Nanobody design against a bacterial EF-Tu/EF1A C-terminal domain protein

The target was a bacterial protein containing a translation elongation factor EF-Tu/EF1A C-terminal domain. The site lay mainly across its beta strands, where hydrophobic side chains sat among polar and charged ones.

Target sequence: MSHFHRPPDVEALVEFLPTSEGGKERSVRSGYRPNHLVAQNLLTSGHHEYLDKESVAPGESAKAQIWFLSPEQYPGCMWEGRVVRVQEGSRLVGHATITKVLNALLEKI

Starting nanobody sequence: QVKLQESGGGLVQPGGSLRLSCASSVPTSSIFNLGWYRQAPGKQRELVAGILRKGETFYADSVKGRFTISRDDAKNTVFLQMNSLTTEDTAVYYCNANLIIRGPVYEYWGQGTQVTVSS

Modelled complex:
Amino acid sequence: MSHFHRPPDVEALVEFLPTSEGGKERSVRSGYRPNHLVAQNLLTSGHHEYLDKESVAPGESAKAQIWFLSPEQYPGCMWEGRVVRVQEGSRLVGHATITKVLNALLEKI
Amino acid sequence: QVKLQESGGGLVQPGGSLRLSCASSVPTSSIFNLGWYRQAPGKQRELVAGILRKGETFYADSVKGRFTISRDDAKNTVFLQMNSLTTEDTAVYYCNANLIIRGPVYEYWGQGTQVTVSS
């Protein structure tokens, strides 16, 4: 069931750090809403829906659709292949490699 | 400093194949994300294919099923096998590497190799 009335902003391959490397201690499910470093000194929350897994453990990766909180505030910051830090507060928990930019506002020209 | 050098470009007829190589000056096993991008005249550079250190791959929709990215960490090389080429594939192809060291993501580019698909 769709969580949102609008299309996702991006698709990404999200890779979580293993717990032994400082990552999360527990698995996540769709609905997980970490912060993303989308521009210099700009962290914004984004909602993850995982396309290929029900649960994603530390050290695993999954394909995700991501809806960012306020994409209009950081236009032009996304491109295919971009690697974005995924954080809980200041804690790095993983990386998202952007595979599709679906919201044209975010597309780097 | 990471240096990337592409090779394997050239002139090929439609329907043909080429294999691009990208040699890295540092161990590719230490590089998080290796990829190929291309830029046709008058267009923006676009992703073609990427491969993560753990071997997961991703492709632009326009090349999916025709191109295959692979890596050989023993040779510090990433490859792009390009099959069923069309004139729309004509571009300069660039190797790209992203290095992640628990901080900033550092991005490195090769100088490019020309691929021309023409009758």
């Amino acid at each position: 069931m769709s969580h949102f009335h609008r299309p996702p902003d991006v698709e990404a391959l999200v890779e979580f750090l293993p717990t032994s490397e400082g990552g999360k201690e527990r698995s996540v499910r769709s609905g997980y809403r970490p912060n993303h470093l989308v521009a210099q000194n700009l962290l914004t929350s984004g909602h993850h829906e995982y396309l290929d897994k029900e649960s994603v453990a530390p050290g695993e990766s999954a394909k995700a659709q991501i809806w960012f909180l306020s994409p209009e505030q950081y236009p032009g910051c996304m491109w295919e292949g971009r690697v974005v830090r995924v954080q809980e507060g200041s804690r790095l928990v993983g990386h998202a490699t952007i595979t599709k930019v679906l919201n044209a506002l975010l597309e780097k020209i | 400093q990471v240096k990337l050098q592409e090779s394997g470009g050239g002139l090929v007829q439609p329907g043909g194949s080429l294999r691009l190589s990208c040699a890295s000056s540092v161990p590719t096993s230490s590089i998080f994300n290796l990829g190929w991008y291309r830029q046709a005249p008058g267009k923006q550079r676009e992703l073609v294919a990427g491969i993560l250190r753990k071997g997961e791959t991703f492709y632009a929709d326009s090349v999916k099923g025709r191109f295959t990215i692979s890596r050989d960490d023993a040779k510090n090389t990433v490859f792009l096998q390009m099959n069923s080429l069309t004139t729309e594939d004509t571009a300069v192809y660039y190797c790209n590497a992203n290095l992640i060291i628990r901080g900033p993501v550092y991005e490195y580019w090769g100088q490019g190799t020309q691929v021309t698909v023409s009758s």

Numbering is sequential along each chain and follows no antibody scheme. All structures and binding effects described here were computed, and confirming them would take experiments.

In the starting model, the nanobody's CDR1 loop lay against target Glu15 and His95, CDR2 covered the area around target Leu13, Glu15 and Thr97, and CDR3 reached target Val83, Arg85 and His95. The framework touched target Glu80 and Lys100. This nanobody was the initial baseline, meaning the best design so far, from which each new design was made and against which it was judged.

Phenylalanine in place of Leu52, in the binder's CDR2, was computed to be unfavorable. The leucine had rested against target Leu13, whereas the variant could not be placed reliably on the target. An aromatic ring may have been too bulky there, although no dependable structure was available to show a clash.

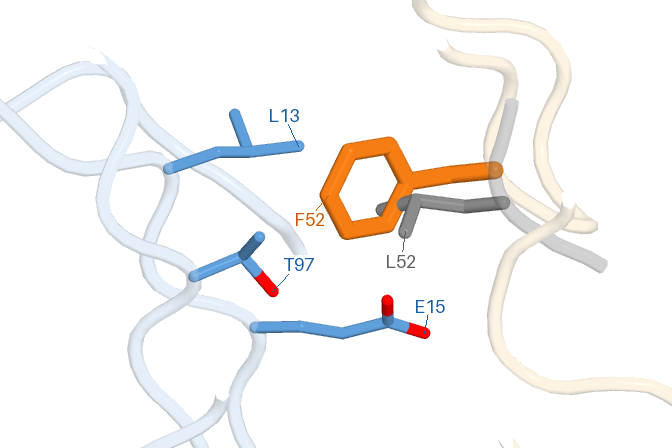
Phenylalanine in place of binder Leu52 near target Leu13, Glu15 and Thr97, with the old side chain gray, the new one orange and target residues blue. The close-ups each come from a single predicted structure, whose polar contacts are dashed; the text counts only contacts that most of the models share.

Methionine in place of Ile100, in CDR3, was disfavored by the calculation. Isoleucine had packed against target His95, and with methionine the binding geometry became uncertain. Both are hydrophobic, so a compact, branched side chain may have suited this spot better than a long, flexible one.

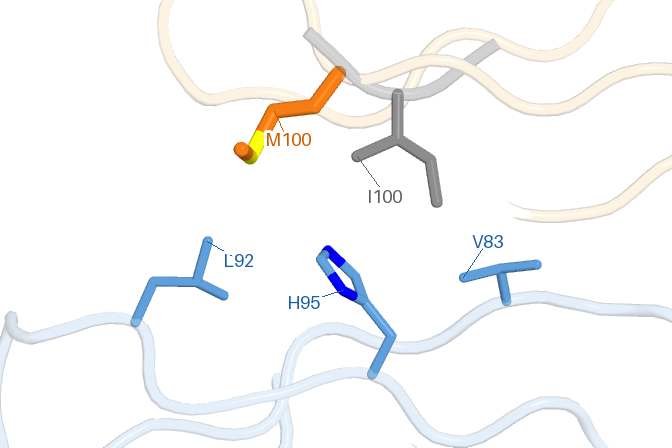
Methionine in place of binder Ile100, with target Val83, Leu92 and His95.

Asparagine in place of Phe58, in CDR2, was expected to reduce affinity. The phenylalanine ring had covered target Thr97 and Thr99, and no convincing arrangement of the complex emerged without it. Threonines on a strand offer methyl groups for a ring to lie on, a surface that a small amide probably could not cover as well.

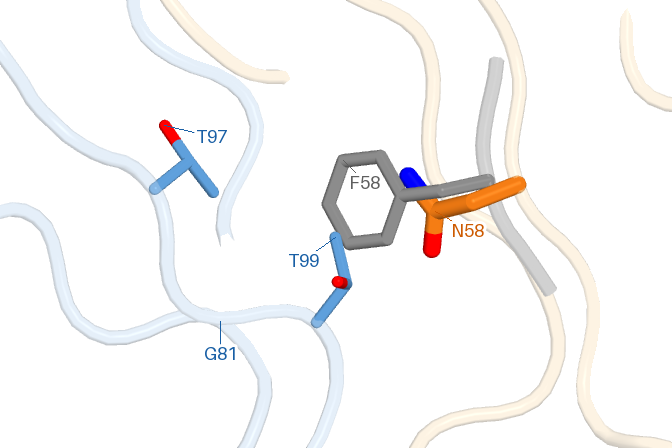
Asparagine in place of binder Phe58, with target Gly81, Thr97 and Thr99.

With isoleucine in place of Glu56, also in CDR2, predicted affinity was essentially unchanged. A hydrogen bond to target Ser61 gave way to nonpolar contact with target Leu13. The two interactions appeared to be of similar worth, and the substitution was not kept.

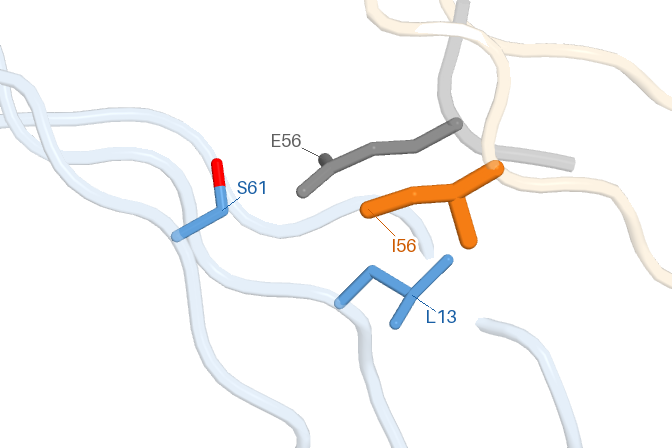
Isoleucine in place of binder Glu56, with target Leu13 and Ser61.

Glutamine in place of the same Glu56 was computed to be about neutral. It too exchanged the bond to target Ser61 for contact with Leu13, while binder Tyr37 lost its hydrogen bond to the backbone of target Glu80. Together, these designs suggested that position 56 did not need a negative charge. The starting nanobody remained the baseline.

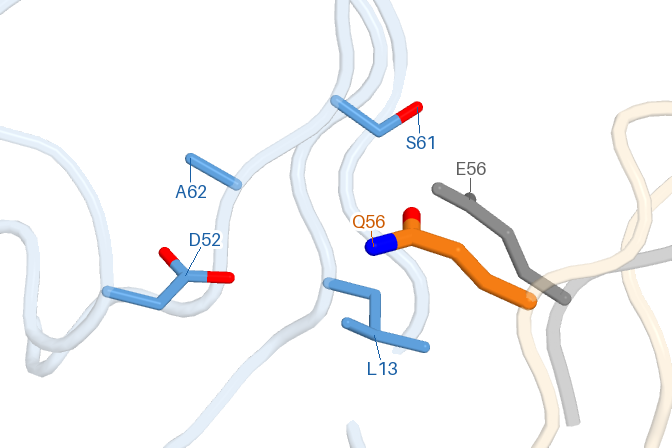
Glutamine in place of binder Glu56, with target Leu13, Asp52, Ser61 and Ala62.

The calculation disfavored tyrosine in place of Gly103, in CDR3. The glycine backbone had formed a hydrogen bond with target Arg85, but the variant's position was too uncertain to assign contacts. Glycine allows backbone angles that other residues resist, so tyrosine may have distorted the loop or simply lacked room.

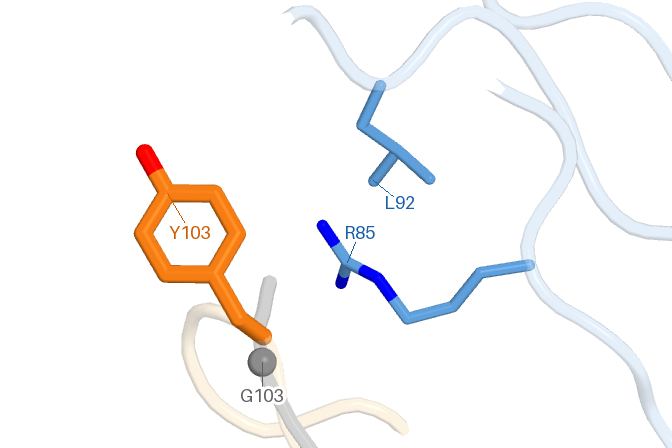
Tyrosine in place of binder Gly103, with target Arg85 and Leu92.

Asparagine in place of Leu52, in CDR2, was expected to enhance affinity greatly, and this design became the baseline. Where leucine had touched target Leu13, asparagine lay against target Glu15 and hydrogen-bonded to it. Binder Asn33 gained a hydrogen bond to target Thr97, and binder Phe58 picked up contact with Leu13, although binder Lys54 lost its salt bridge to Glu15. Given the earlier phenylalanine result, position 52 seemed to suit a small side chain able to donate a hydrogen bond to the carboxylate. The neighboring adjustments may also have contributed.

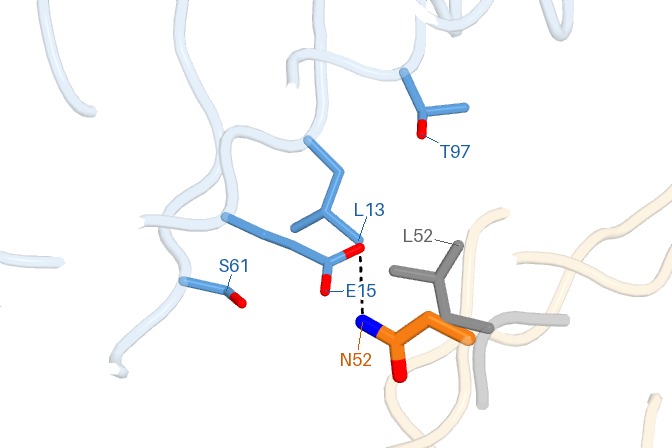
Asparagine in place of binder Leu52, with target Leu13, Glu15, Ser61 and Thr97.

Leucine in place of Phe32, in CDR1, was computed to be strongly unfavorable. In the new baseline, the phenylalanine ring spanned target Glu15, Val83 and His95, whereas the leucine design had no well-defined binding mode. Hydrophobic character alone apparently could not replace the reach and flat face of the ring.

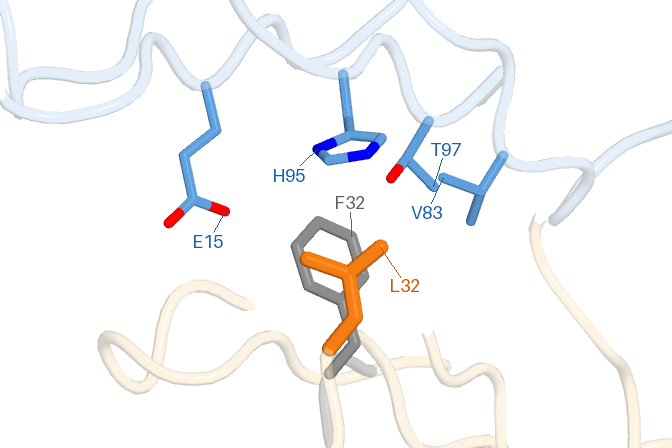
Leucine in place of binder Phe32, with target Glu15, Val83, His95 and Thr97.

A design with tyrosine in place of binder Phe32 was disfavored by the calculation. The ring still met target Glu15, Val83 and His95, and a hydrogen bond to Glu15 was added, so the contacts did not explain the result. One possibility was that stripping water from the hydroxyl cost more than the new bond returned.

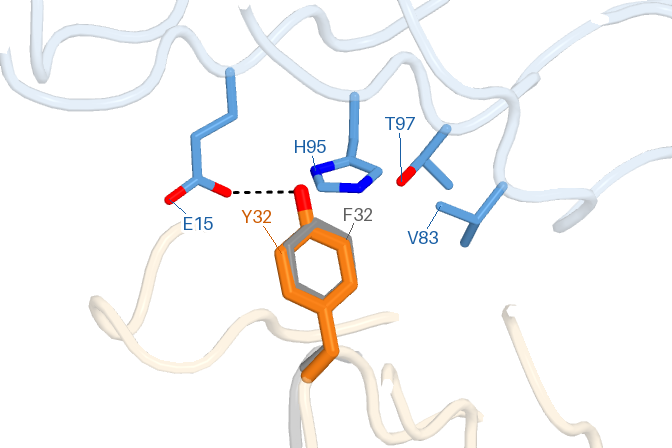
Tyrosine in place of binder Phe32, with target Glu15, Val83, His95 and Thr97.

Tryptophan in place of binder Phe32 was expected to reduce affinity sharply. The larger ring stayed against target Glu15 and His95 but lost contact with Val83. With smaller, more polar and larger replacements all faring worse, this space seemed closely matched to phenylalanine, which was retained.

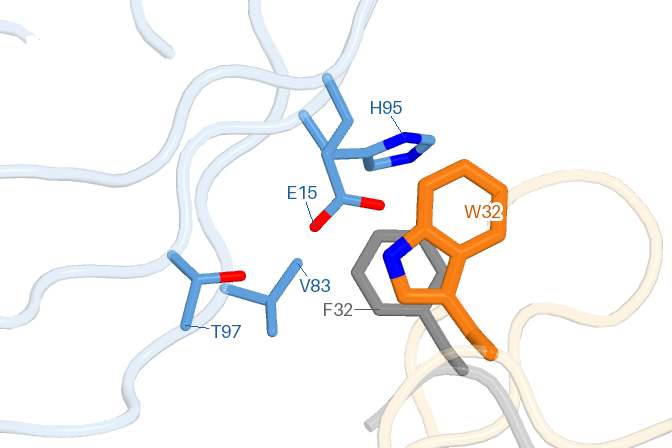
Tryptophan in place of binder Phe32, with target Glu15, Val83, His95 and Thr97.

The calculation strongly disfavored tyrosine in place of Asn98, in CDR3. Asparagine had sat against target Val83, and the tyrosine design yielded no trustworthy model of the complex. Near the base of the loop, there may have been too little room for a large, rigid ring.

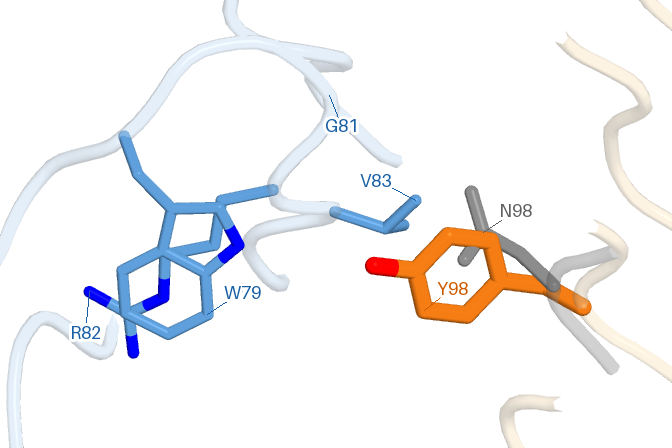
Tyrosine in place of binder Asn98, laid onto the earlier design's pose, with target Trp79, Gly81, Arg82 and Val83.

Glutamine in place of binder Asn98 was computed to be favorable and joined Asn52 in the baseline. Contact with target Val83 was replaced by a hydrogen bond to the backbone of target Gly81. The extra methylene probably let the amide reach that backbone without the bulk of tyrosine. Binder Lys64 also came close to target Lys100, a potentially repulsive pairing that did not cancel the predicted gain.

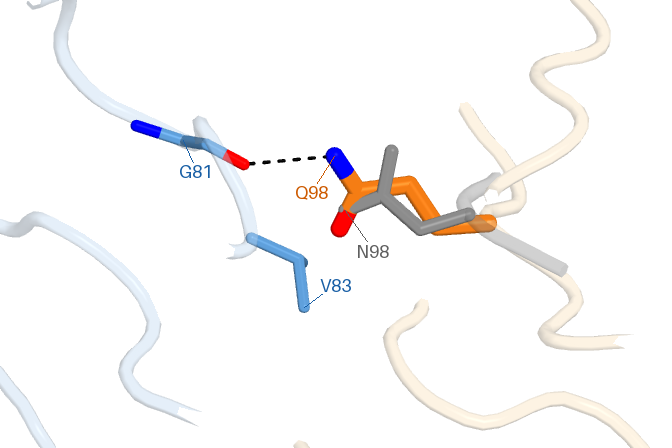
Glutamine in place of binder Asn98, with target Gly81 and Val83.

On this baseline, tyrosine in place of binder Phe32 was again expected to reduce affinity. It hydrogen-bonded to target Glu15 and lay against Glu15 and His95, but this time it lost Val83, and binder Asn52 no longer packed against Glu15. The hydroxyl may have disturbed the fit around a carboxylate that already had a partner. Phenylalanine stayed.

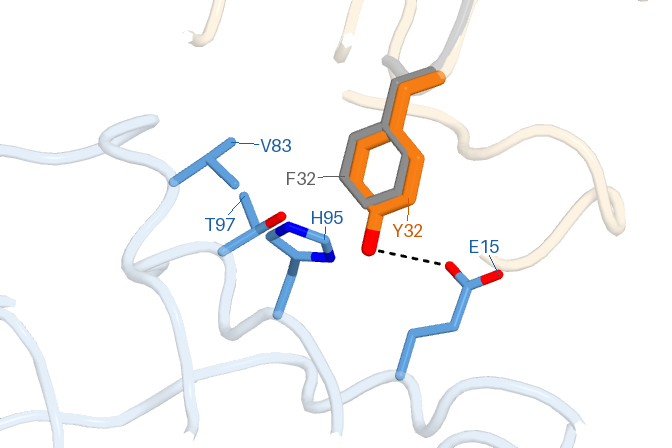
Tyrosine in place of binder Phe32, shown beside target Glu15, Val83, His95 and Thr97.

Aspartate in place of Pro104, in CDR3, was favored by the calculation and carried into the baseline. Proline had made no consistent contact with the target, whereas aspartate formed a salt bridge with target Arg85. The backbone of binder Gly103 also recovered the hydrogen bond to Arg85 seen at the start and bonded to target His95. The complementary charge probably helped, and removing the proline ring may have let the loop settle against the surface.

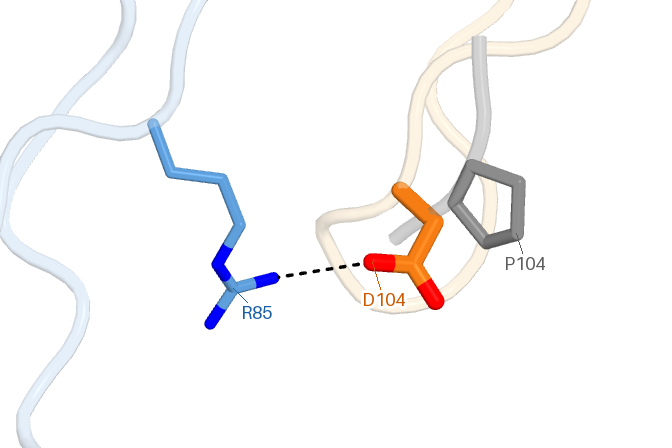
Aspartate in place of binder Pro104, with target Arg85.

Leucine in place of binder Ile100 left expected affinity about where it was. Leucine rested on target His95 as isoleucine had, and the backbone of binder Arg102 gained a hydrogen bond to target Arg85 without an evident net benefit. Either branched aliphatic side chain seemed adequate, and the baseline kept isoleucine.

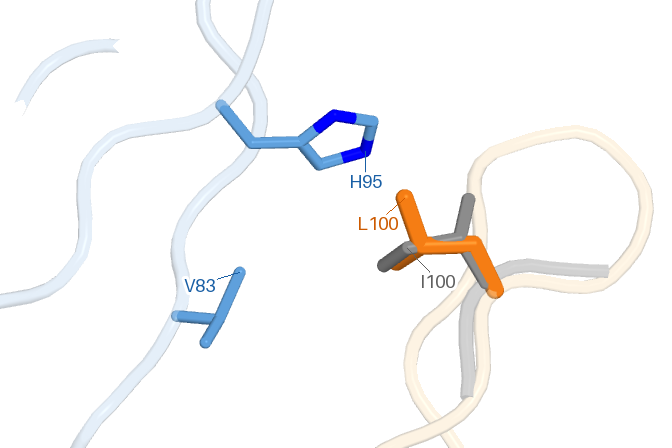
Leucine in place of binder Ile100, with target Val83 and His95.

Tyrosine in place of binder Ile100 was computed to be unfavorable. Contact with target His95 persisted and binder Lys54 came against target Glu15, but framework Gln44 lost a hydrogen bond to the backbone of target Ile109. These distant changes suggested that the larger ring shifted how the nanobody sat, though they did not establish a cause.

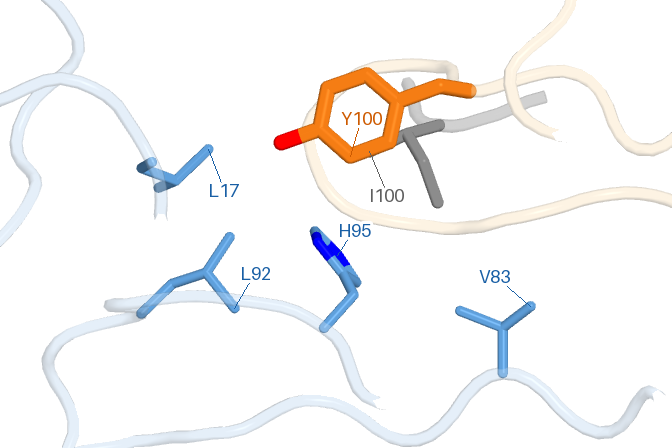
Tyrosine in place of binder Ile100, with target Leu17, Val83, Leu92 and His95.

The best design overall carried asparagine in place of Leu52, glutamine in place of Asn98 and aspartate in place of Pro104. It was strongly favored over the starting nanobody by the calculation, and its interface was predicted with confidence.

Final nanobody sequence: QVKLQESGGGLVQPGGSLRLSCASSVPTSSIFNLGWYRQAPGKQRELVAGINRKGETFYADSVKGRFTISRDDAKNTVFLQMNSLTTEDTAVYYCNAQLIIRGDVYEYWGQGTQVTVSS

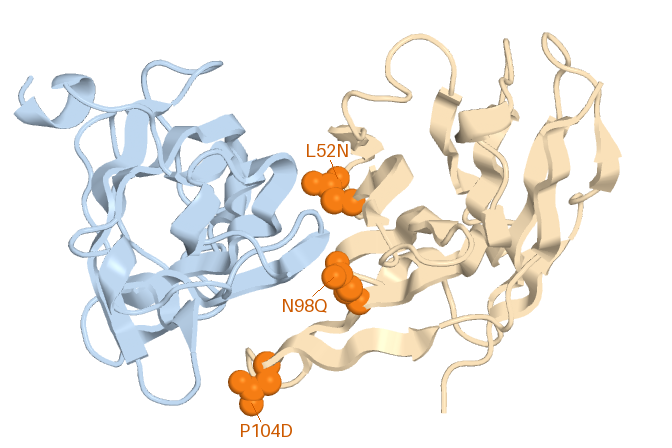
The final complex, with the target pale blue, the binder pale orange and the side chains that differ from the start as orange spheres.

For this target, the predictions favored closely fitted hydrophobic side chains. Binder Phe32 lay across target Glu15, Val83 and His95, binder Phe58 covered target Thr97 and Thr99, and either isoleucine or leucine at binder position 100 suited target His95. Alongside these, they favored polar groups of matching reach and charge: binder Asn52 for target Glu15, binder Gln98 for the backbone of target Gly81, and binder Asp104 for target Arg85, with glycine kept at 103. The final model also held salt bridges from binder Arg53 to target Glu15 and from binder Asp61 to target Lys100, although neither binder position was varied.

Binder position 56 accepted isoleucine or glutamine with little predicted effect. The calculation disfavored the aromatic rings tried at binder positions 52, 98, 100 and 103, as well as methionine at 100 and asparagine at 58. It also disfavored every replacement tried for binder Phe32, even one that added a hydrogen bond.